Target, a threonyl-tRNA synthetase sequence (COG0441) from Hyphomicrobiales, possibly a single domain: MLTGPLCRAGRALVEISRDNLAKLSKVDASVIEDFERKIDKPSAETINQLQSALEDLGAVFIPEDERGVGVRLKFTASEAKRIAILEGEGGIIAQDDVT

Starting design, a 76-residue minibinder: FRRLRRLLRRSRPRLRRAKSRLEKILIRRQALQEAQEIIREAREAGEEIDEEVREAIMNYVISNLIQARDEARARQ

Modelled complex:
């Protein structure tokens, strides 16, 4: 199950703000913030909405096993660089502080 | 090849109709992930797609998305 720290890590990897994740996932930004800060755990349905939105943007959440749990980007470094150029020219896609 | 062209043909009108930068970002990243799926399915079907060919395919898709952005900007 997606955790608050994993949500924050995934959001950083796909380079979107909390507000943009809220728009994409249909989950209030305050709910996301409380989740990421481990203040409040939302419903499983809400967590699934967040996970699905991040996966749509290219996050891959690694299932927990004996080596741990994590998140990676679906794109290679070369692809991510070109995507960042494509998406960054003419606007900012991530301005949120990940703290 | 034909699936990649269909993918790009579908993506252009979606990008044209997109009303926000976030929506365009989603459409572009979904197109790239679909291209990765096309490559994966081709490999499973026995096609020999090494890393060089994979890179060329992904670059083809990205270049087409850049062209679509440039065409849309020219209309503004």
């Amino acid at each position: 199950m997606l955790t608050g720290p994993l949500c924050r890590a995934g959001r950083a990897l796909v380079e979107i703000s909390r507000d943009n994740l809220a728009k994409l996932s249909k989950v209030d930004a305050s709910v996301i913030e409380d989740f990421e800060r481990k203040i409040d755990k939302p419903s499983a349905e809400t967590i699934n909405q967040l996970q699905s939105a991040l996966e749509d943007l290219g996050a891959v959440f690694i299932p927990e096993d004996e080596r741990g749990v994590g998140v990676r980007l679906k794109f290679t470094a070369s692809e991510a660089k070109r995507i960042a150029i494509l998406e960054g020219e003419g606007g900012i896609i991530a301005q949120d502080d990940v703290t | 090849f034909r699936r990649l062209r269909r993918l790009l043909r579908r993506s252009r009108p979606r990008l044209r109709r997109a009303k926000s930068r976030l929506e365009k970002i989603l459409i572009r990243r979904q197109a790239l992930q679909e291209a990765q799926e096309i490559i994966r399915e081709a490999r499973e079907a026995g096609e020999e797609i090494d890393e060089e060919v994979r890179e060329a395919i992904m670059n083809y898709v990205i270049s087409n998305l850049i062209q679509a952005r440039d065409e849309a900007r020219a209309r503004q």

The site combined hydrophobic target residues (Leu24, Leu57, Phe75, Ile83, Leu86) with charged ones (Lys74, Glu79, Arg82, Glu87), and the starting binder met it with helices 2 and 3. All structures and binding outcomes here were predicted by computation, and none was measured.

## Round 1: Q33I + R69V

Binder Gln33 hydrogen-bonded to the backbone of target Asp56 and lay against target Lys74 and Phe75, while binder Arg69 bonded to the target's Leu86 backbone. The bottom line was poorer predicted binding. The variant could not be placed reliably, though neither aliphatic replacement can form side-chain hydrogen bonds. The starting design remained the baseline.

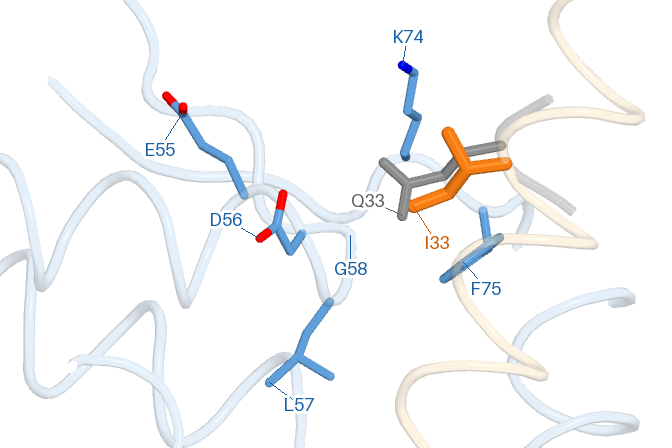
Q33I near target Asp56, Lys74 and Phe75, with the old side chain gray, the new one orange and target residues blue. Throughout, dashed lines are the polar contacts of just the one model drawn; some don't hold up in repeat predictions, and the text doesn't count them.

## Round 2: L22T + M58K + N59Y

Binder Leu22 touched target Asn20, Lys23 and Leu24, Met58 touched target Glu79, and Asn59 hydrogen-bonded to target Arg82. Predicted affinity fell far below the baseline. No dependable pose emerged, so lost nonpolar packing is only a possible cause.

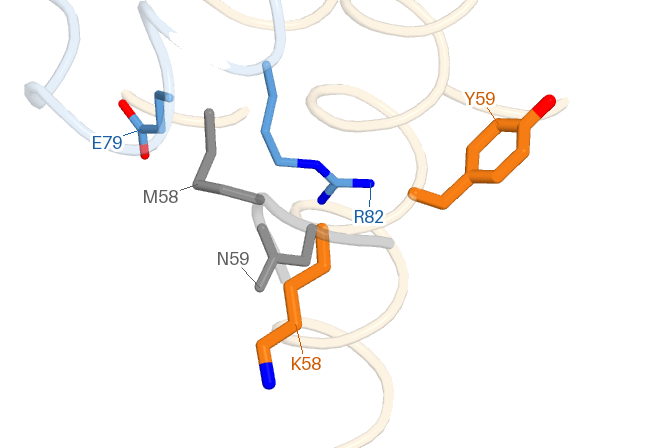
N59Y and M58K overlaid on the baseline pose, near target Glu79 and Arg82.

## Round 3: Q33L + N59Y

Both changes removed binder amides, which had bonded to the target's Asp56 backbone and Arg82. With them in place, the binder was expected to bind worse. Leu33 rested against target Gly58, Lys74 and Phe75, and Tyr59 against target Arg82, which also lost its bond to binder Ser63. Packing apparently could not replace those hydrogen bonds.

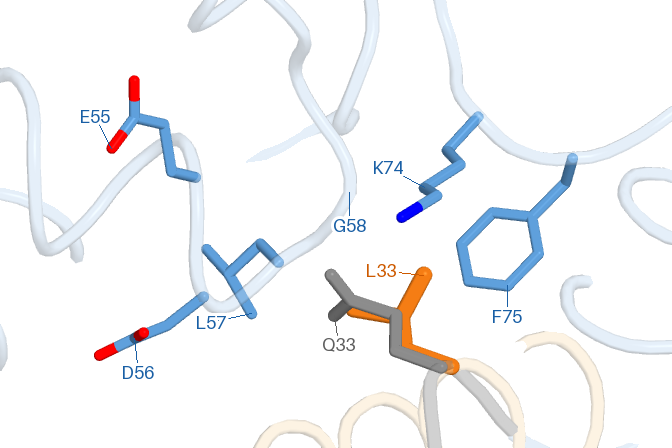
Q33L beside target Asp56, Gly58, Lys74 and Phe75.

## Round 4: L22M + R69K

Binder Leu22 sat against target Asn20, Lys23 and Leu24, and Arg69 bonded to the target's Leu86 backbone. The net result was much poorer predicted binding. Both changes were chemically conservative, and without a credible pose the loss went unexplained.

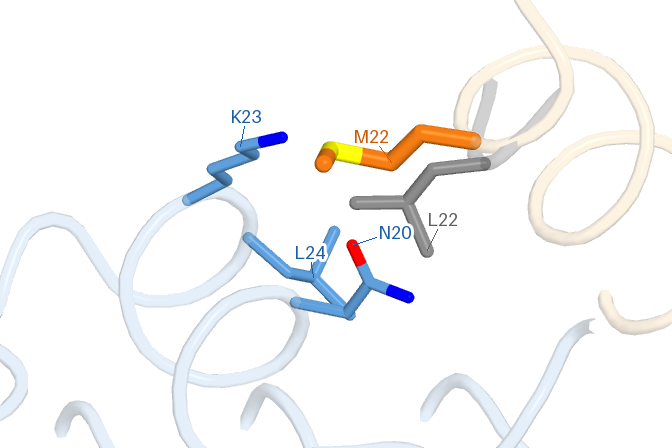
L22M overlaid on the baseline pose, near target Asn20, Lys23 and Leu24.

## Round 5: S63Q + R69Y

Binder Ser63 hydrogen-bonded to target Arg82, and Arg69 to the target's Leu86 backbone. Modelled affinity declined from the baseline. The placement was uncertain, but a longer amide or a rigid ring may have fitted poorly.

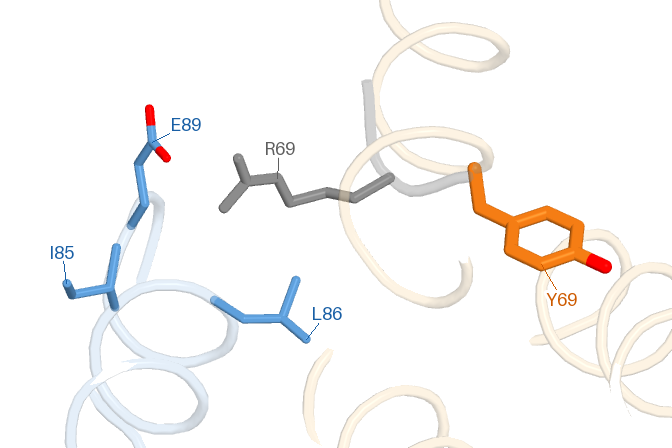
R69Y overlaid on the baseline pose, near target Ile85, Leu86 and Glu89.

## Round 6: Q30Y + R73K

Binder Gln30 only grazed target Asp56, while Arg73 made a salt bridge with target Glu89. With these changes, the binder was predicted to bind far worse. No reliable complex showed whether the added ring or the altered bridge partner was responsible.

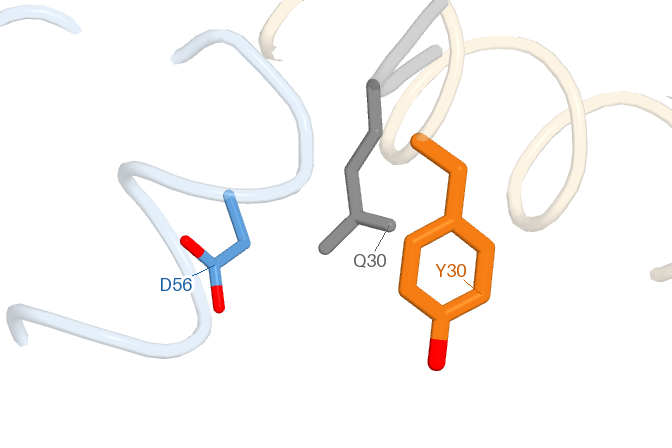
Q30Y overlaid on the baseline pose, near target Asp56.

## Round 7: S63D + I66Y

Binder Ser63 hydrogen-bonded to target Arg82, and Ile66 leaned on target Leu86. The upshot was improved predicted binding, and this became the baseline. Asp63 formed a salt bridge with target Arg82, while Tyr66 covered target Leu86 and Glu87 and hydrogen-bonded to the latter. Charge pairing, the broader ring or both probably outweighed what target Leu86 lost: packing from binder Arg28 and the bond from binder Arg69.

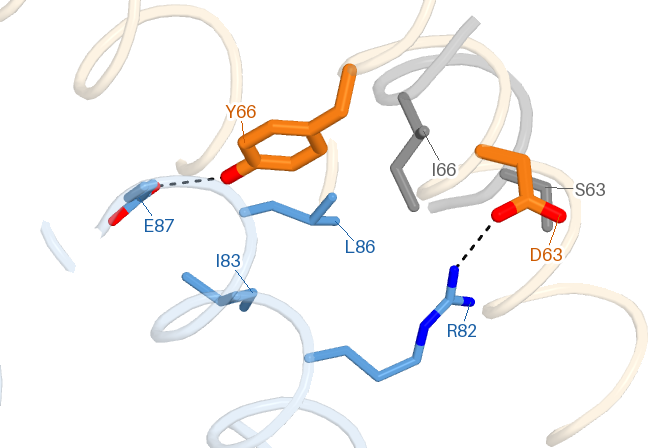
I66Y and S63D with target Arg82, Ile83, Leu86 and Glu87.

## Round 8: L26V + I38Q + E55A

Binder Leu26 touched target Asp56, Ile38 had no lasting target contact, and binder Glu55 brushed target Ser78. Computed affinity improved over the baseline, and all three changes were kept. Val26 met target Leu24, while Gln38 and Ala55 made no steady contact. Binder Arg28 regained target Leu86, Tyr66 traded target Glu87 for a bond to the target's Arg82 backbone, and Leu22 lost target Leu24. The interface may have settled differently, but no single change could be credited.

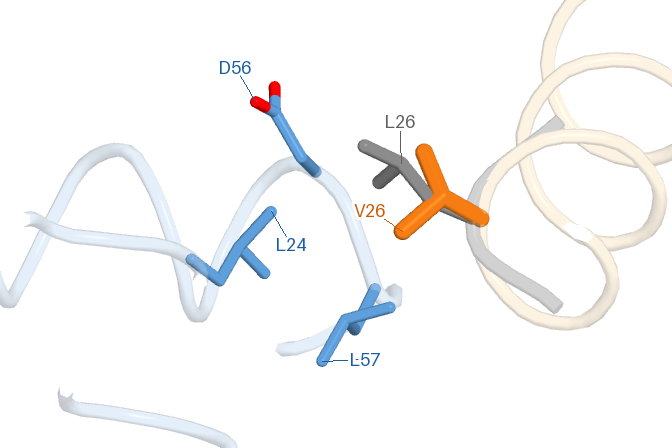
L26V among target Leu24, Asp56 and Leu57.

## Round 9: R54H + Y66D

Binder Arg54 formed a salt bridge with target Glu79, and Tyr66 lay on target Arg82 and Leu86, bonding to the former's backbone. So changed, the binder was expected to bind far worse. His54 scarcely reached target Glu79, Asp66 kept only target Leu86, and binder Leu32 lost target Phe75. Losing the bridge, the ring or both was the likely cost.

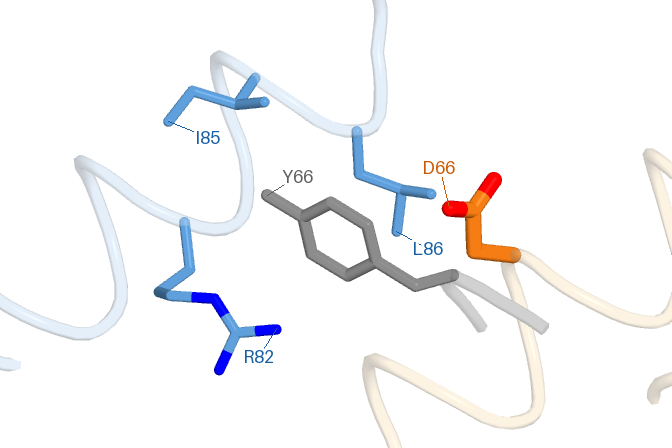
Y66D beside target Arg82, Ile85 and Leu86.

## Round 10: R29Y + R54S + I62W

Binder Arg29 bonded to the backbones of target Val14 and Leu57 and paired with target Glu87. Arg54 paired with target Glu79, and Ile62 nestled among target Glu79, Arg82 and Ile83. The bottom line was much poorer predicted binding. No trustworthy pose remained, plausibly because both salt bridges were removed and bulky rings entered close-fitting positions.

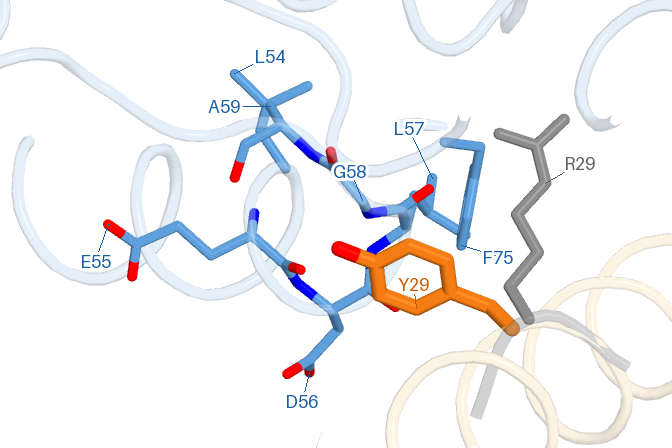
R29Y overlaid on the baseline pose, near target Asp56, Leu57 and Phe75.

## Round 11: R28V + E37R

Binder Arg28 rested on target Leu86, and Glu37 had no steady partner on the target. Predicted affinity rose above the baseline, and both changes were carried forward. Val28 contacted target Ile83, Leu86 and Glu87, while binder Ile25, Leu65 and Tyr66 gained target Leu57, Leu86 and Ile85, respectively. A compact hydrophobic residue probably allowed a closer fit, although Arg37, despite making no steady contact, may have helped through its charge.

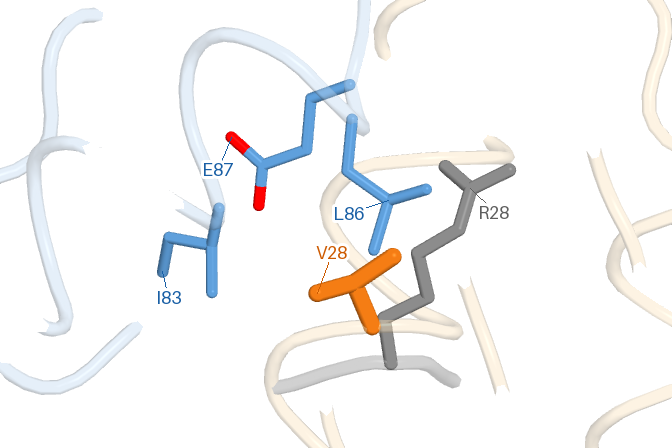
R28V against target Ile83, Leu86 and Glu87.

## Round 12: F1W + Q36E + Y66I

Binder Phe1 had no lasting target contact. Gln36 bonded to the target's Lys74 backbone and touched its Phe75, while Tyr66 bonded to the target's Arg82 backbone and covered its Ile85 and Leu86. With these changes, the binder was modelled to bind far worse. Trp1 stayed unengaged, Glu36 touched only target Lys74, and Ile66 only target Leu86. The lost backbone bonds probably mattered, as neither a carboxylate nor an aliphatic chain can donate one.

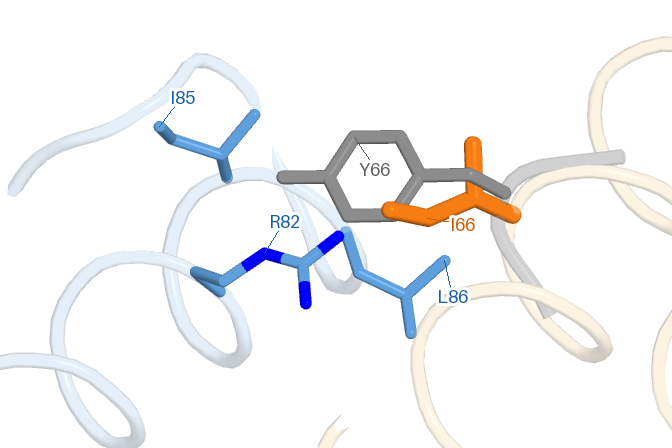
Y66I beside target Arg82, Ile85 and Leu86.

## Round 13: L15A + Q33Y + Y66W

Binder Leu15, in helix 1, touched target Leu86. Gln33 bonded to the target's Lys74 and Asp56 backbone, and Tyr66 to its Arg82 backbone. The net result was much poorer predicted binding. The pose was unresolved, leaving crowding by larger rings and lost hydrogen bonds as conjectures.

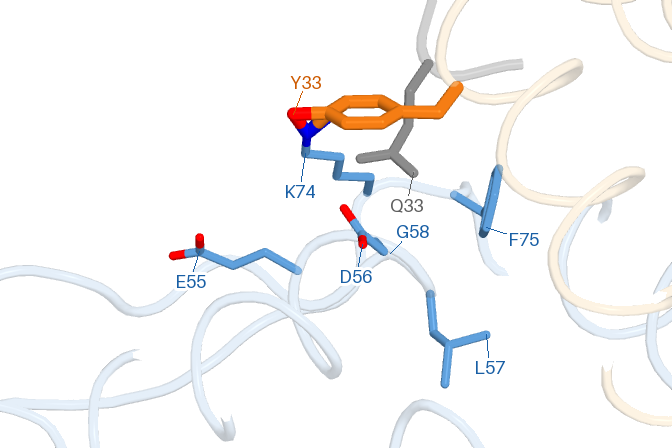
Q33Y near target Asp56, Lys74 and Phe75.

## Round 14: I25V + L65A

Binder Ile25 pressed against target Leu57 and Glu87, and Leu65 against target Leu86. Computed affinity dropped steeply from the baseline. Both shorter side chains only skimmed those partners, while binder Val28 lost target Glu87 and Tyr66 lost target Ile85. A new salt bridge from binder Arg69 to target Glu89 apparently could not offset the looser packing.

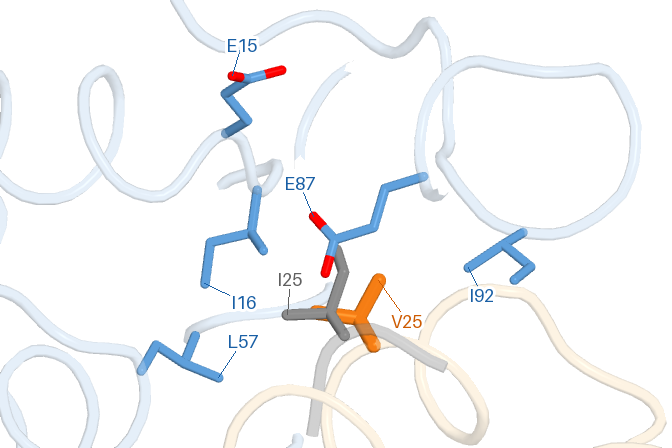
I25V among target Leu57, Glu87 and Ile92.

## Round 15: V28R + R54N

Binder Val28 sat against target Ile83, Leu86 and Glu87, and Arg54 paired with target Glu79. With both replaced, the binder was expected to bind far worse. Neither new residue held a steady contact, and binder Arg29 and Ile62 lost target Ile83. This fitted a preference for compact packing at position 28, though the missing salt bridge could also explain it.

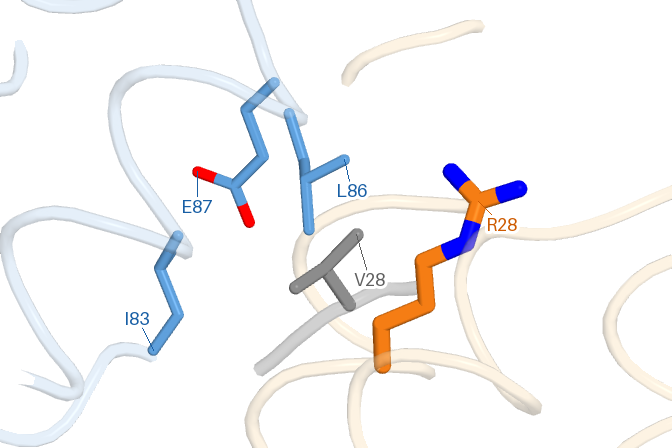
V28R near target Ile83, Leu86 and Glu87.

## Round 16: V26R + R37E

Binder Val26 by now only brushed target Leu24 and Leu57, and Arg37 had no steady contact. The upshot was much poorer predicted binding. Arg26 reached target Leu24, binder Ile25 lost target Leu57, and Arg29 exchanged packing on target Ile83 for target Val14. These modest shifts did not readily explain so large a loss.

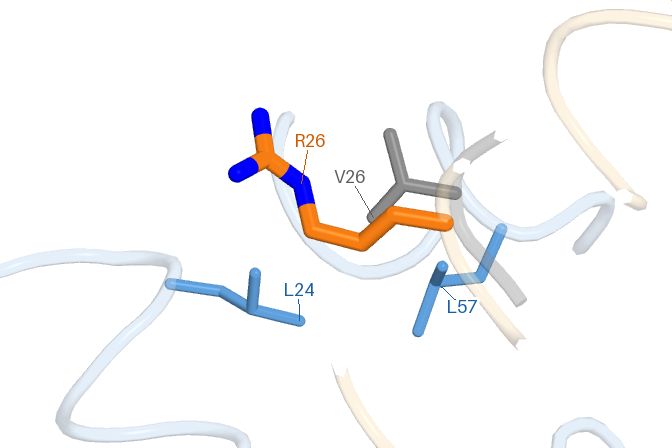
V26R beside target Leu24 and Leu57.

## Round 17: R54E + N59W

Binder Arg54 paired with target Glu79, and Asn59 hydrogen-bonded to target Arg82. Modelled affinity declined sharply from the baseline. Glu54 made no lasting contact, and Trp59 lay on target Arg82 without bonding. Repulsion from target Glu79 may have compounded the loss of both polar links.

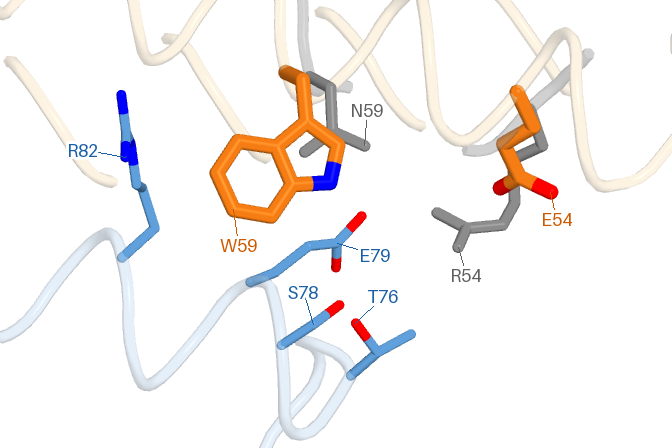
N59W and R54E near target Ser78, Glu79 and Arg82.

## Round 18: Q36M + I62G

Binder Gln36 bonded to the target's Lys74 backbone, and Ile62 filled space among target Glu79, Arg82 and Ile83. With these changes, the binder was predicted to bind far worse. It found no convincing placement. Methionine lacks the amide donor, and glycine removes packing and tends to weaken helices, so either could have contributed.

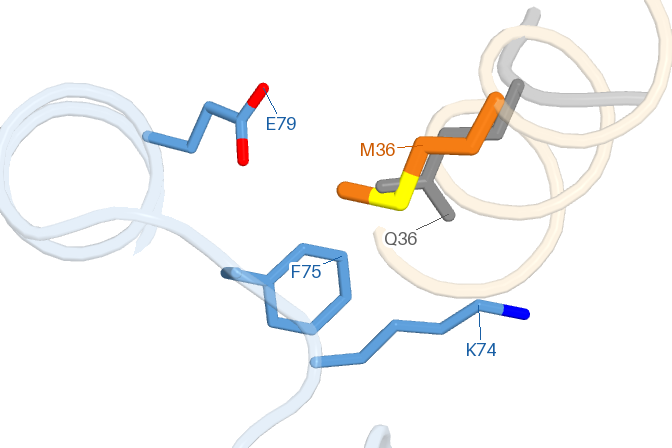
Q36M near target Lys74, Phe75 and Glu79.

## Round 19: L32M + R69K

Binder Leu32 lay against target Phe75 and Ile83, and Arg69 against target Leu86. The bottom line was poorer predicted binding. Yet both positions kept their partners, Met32 added target Glu79, and Lys69 bonded to the target's Leu86 backbone. The contacts did not account for the decline.

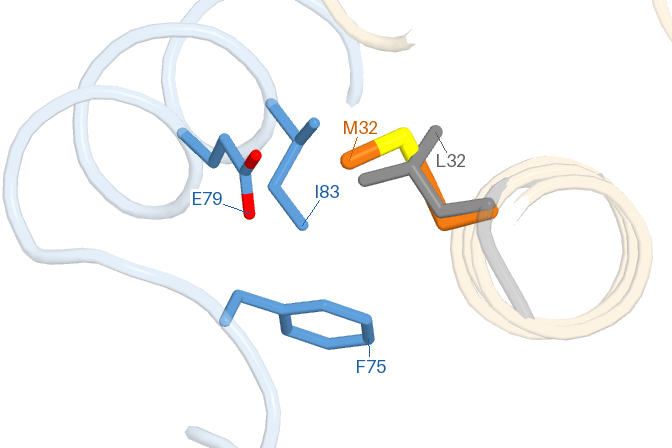
L32M among target Phe75, Glu79 and Ile83.

## The resulting design

The best design came from round 11 and carried L26V + R28V + E37R + I38Q + E55A + S63D + I66Y. It was predicted to bind far better than the start, with a confidently modelled interface.

Its sequence: FRRLRRLLRRSRPRLRRAKSRLEKIVIVRQALQEAQRQIREAREAGEEIDEEVRAAIMNYVIDNLYQARDEARARQ

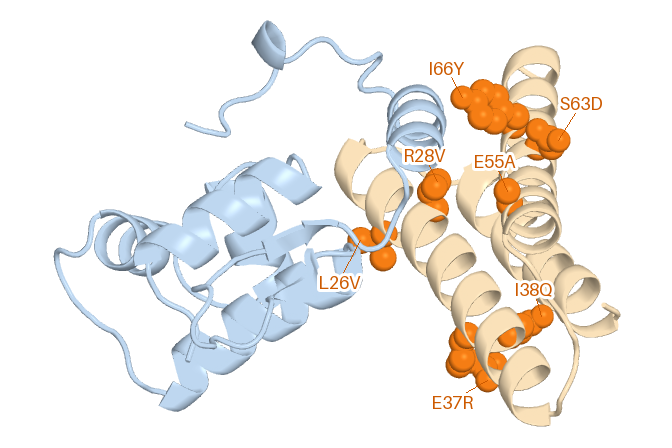
The final complex, with the target pale blue, the binder pale orange and side chains that differ from the start as orange spheres.

## What the predictions favored

Because changes always came in groups, preferences at single positions are inferences. The predictions favored aliphatic side chains over target Leu57, Phe75, Ile83 and Leu86: a compact valine at binder position 28, with the larger Ile25, Leu32, Ile62 and Leu65. Tyrosine suited position 66, offering a ring for target Ile85 and Leu86 and a donor for the target's Arg82 backbone.

Around that core, they favored complementary charges, with binder Arg29, Arg54 and Asp63 facing target Glu87, Glu79 and Arg82, respectively. They also favored keeping hydrogen bonds from binder Arg29, Gln33 and Gln36 to the target backbone, and from Asn59 to target Arg82.

Designs fared worse when they trimmed binder positions 25, 62 or 65, replaced the amides at 33, 36 or 59 with hydrophobic groups, or gave up Arg54 or Tyr66. Even leucine-to-methionine and arginine-to-lysine swaps appeared only in variants predicted to bind worse.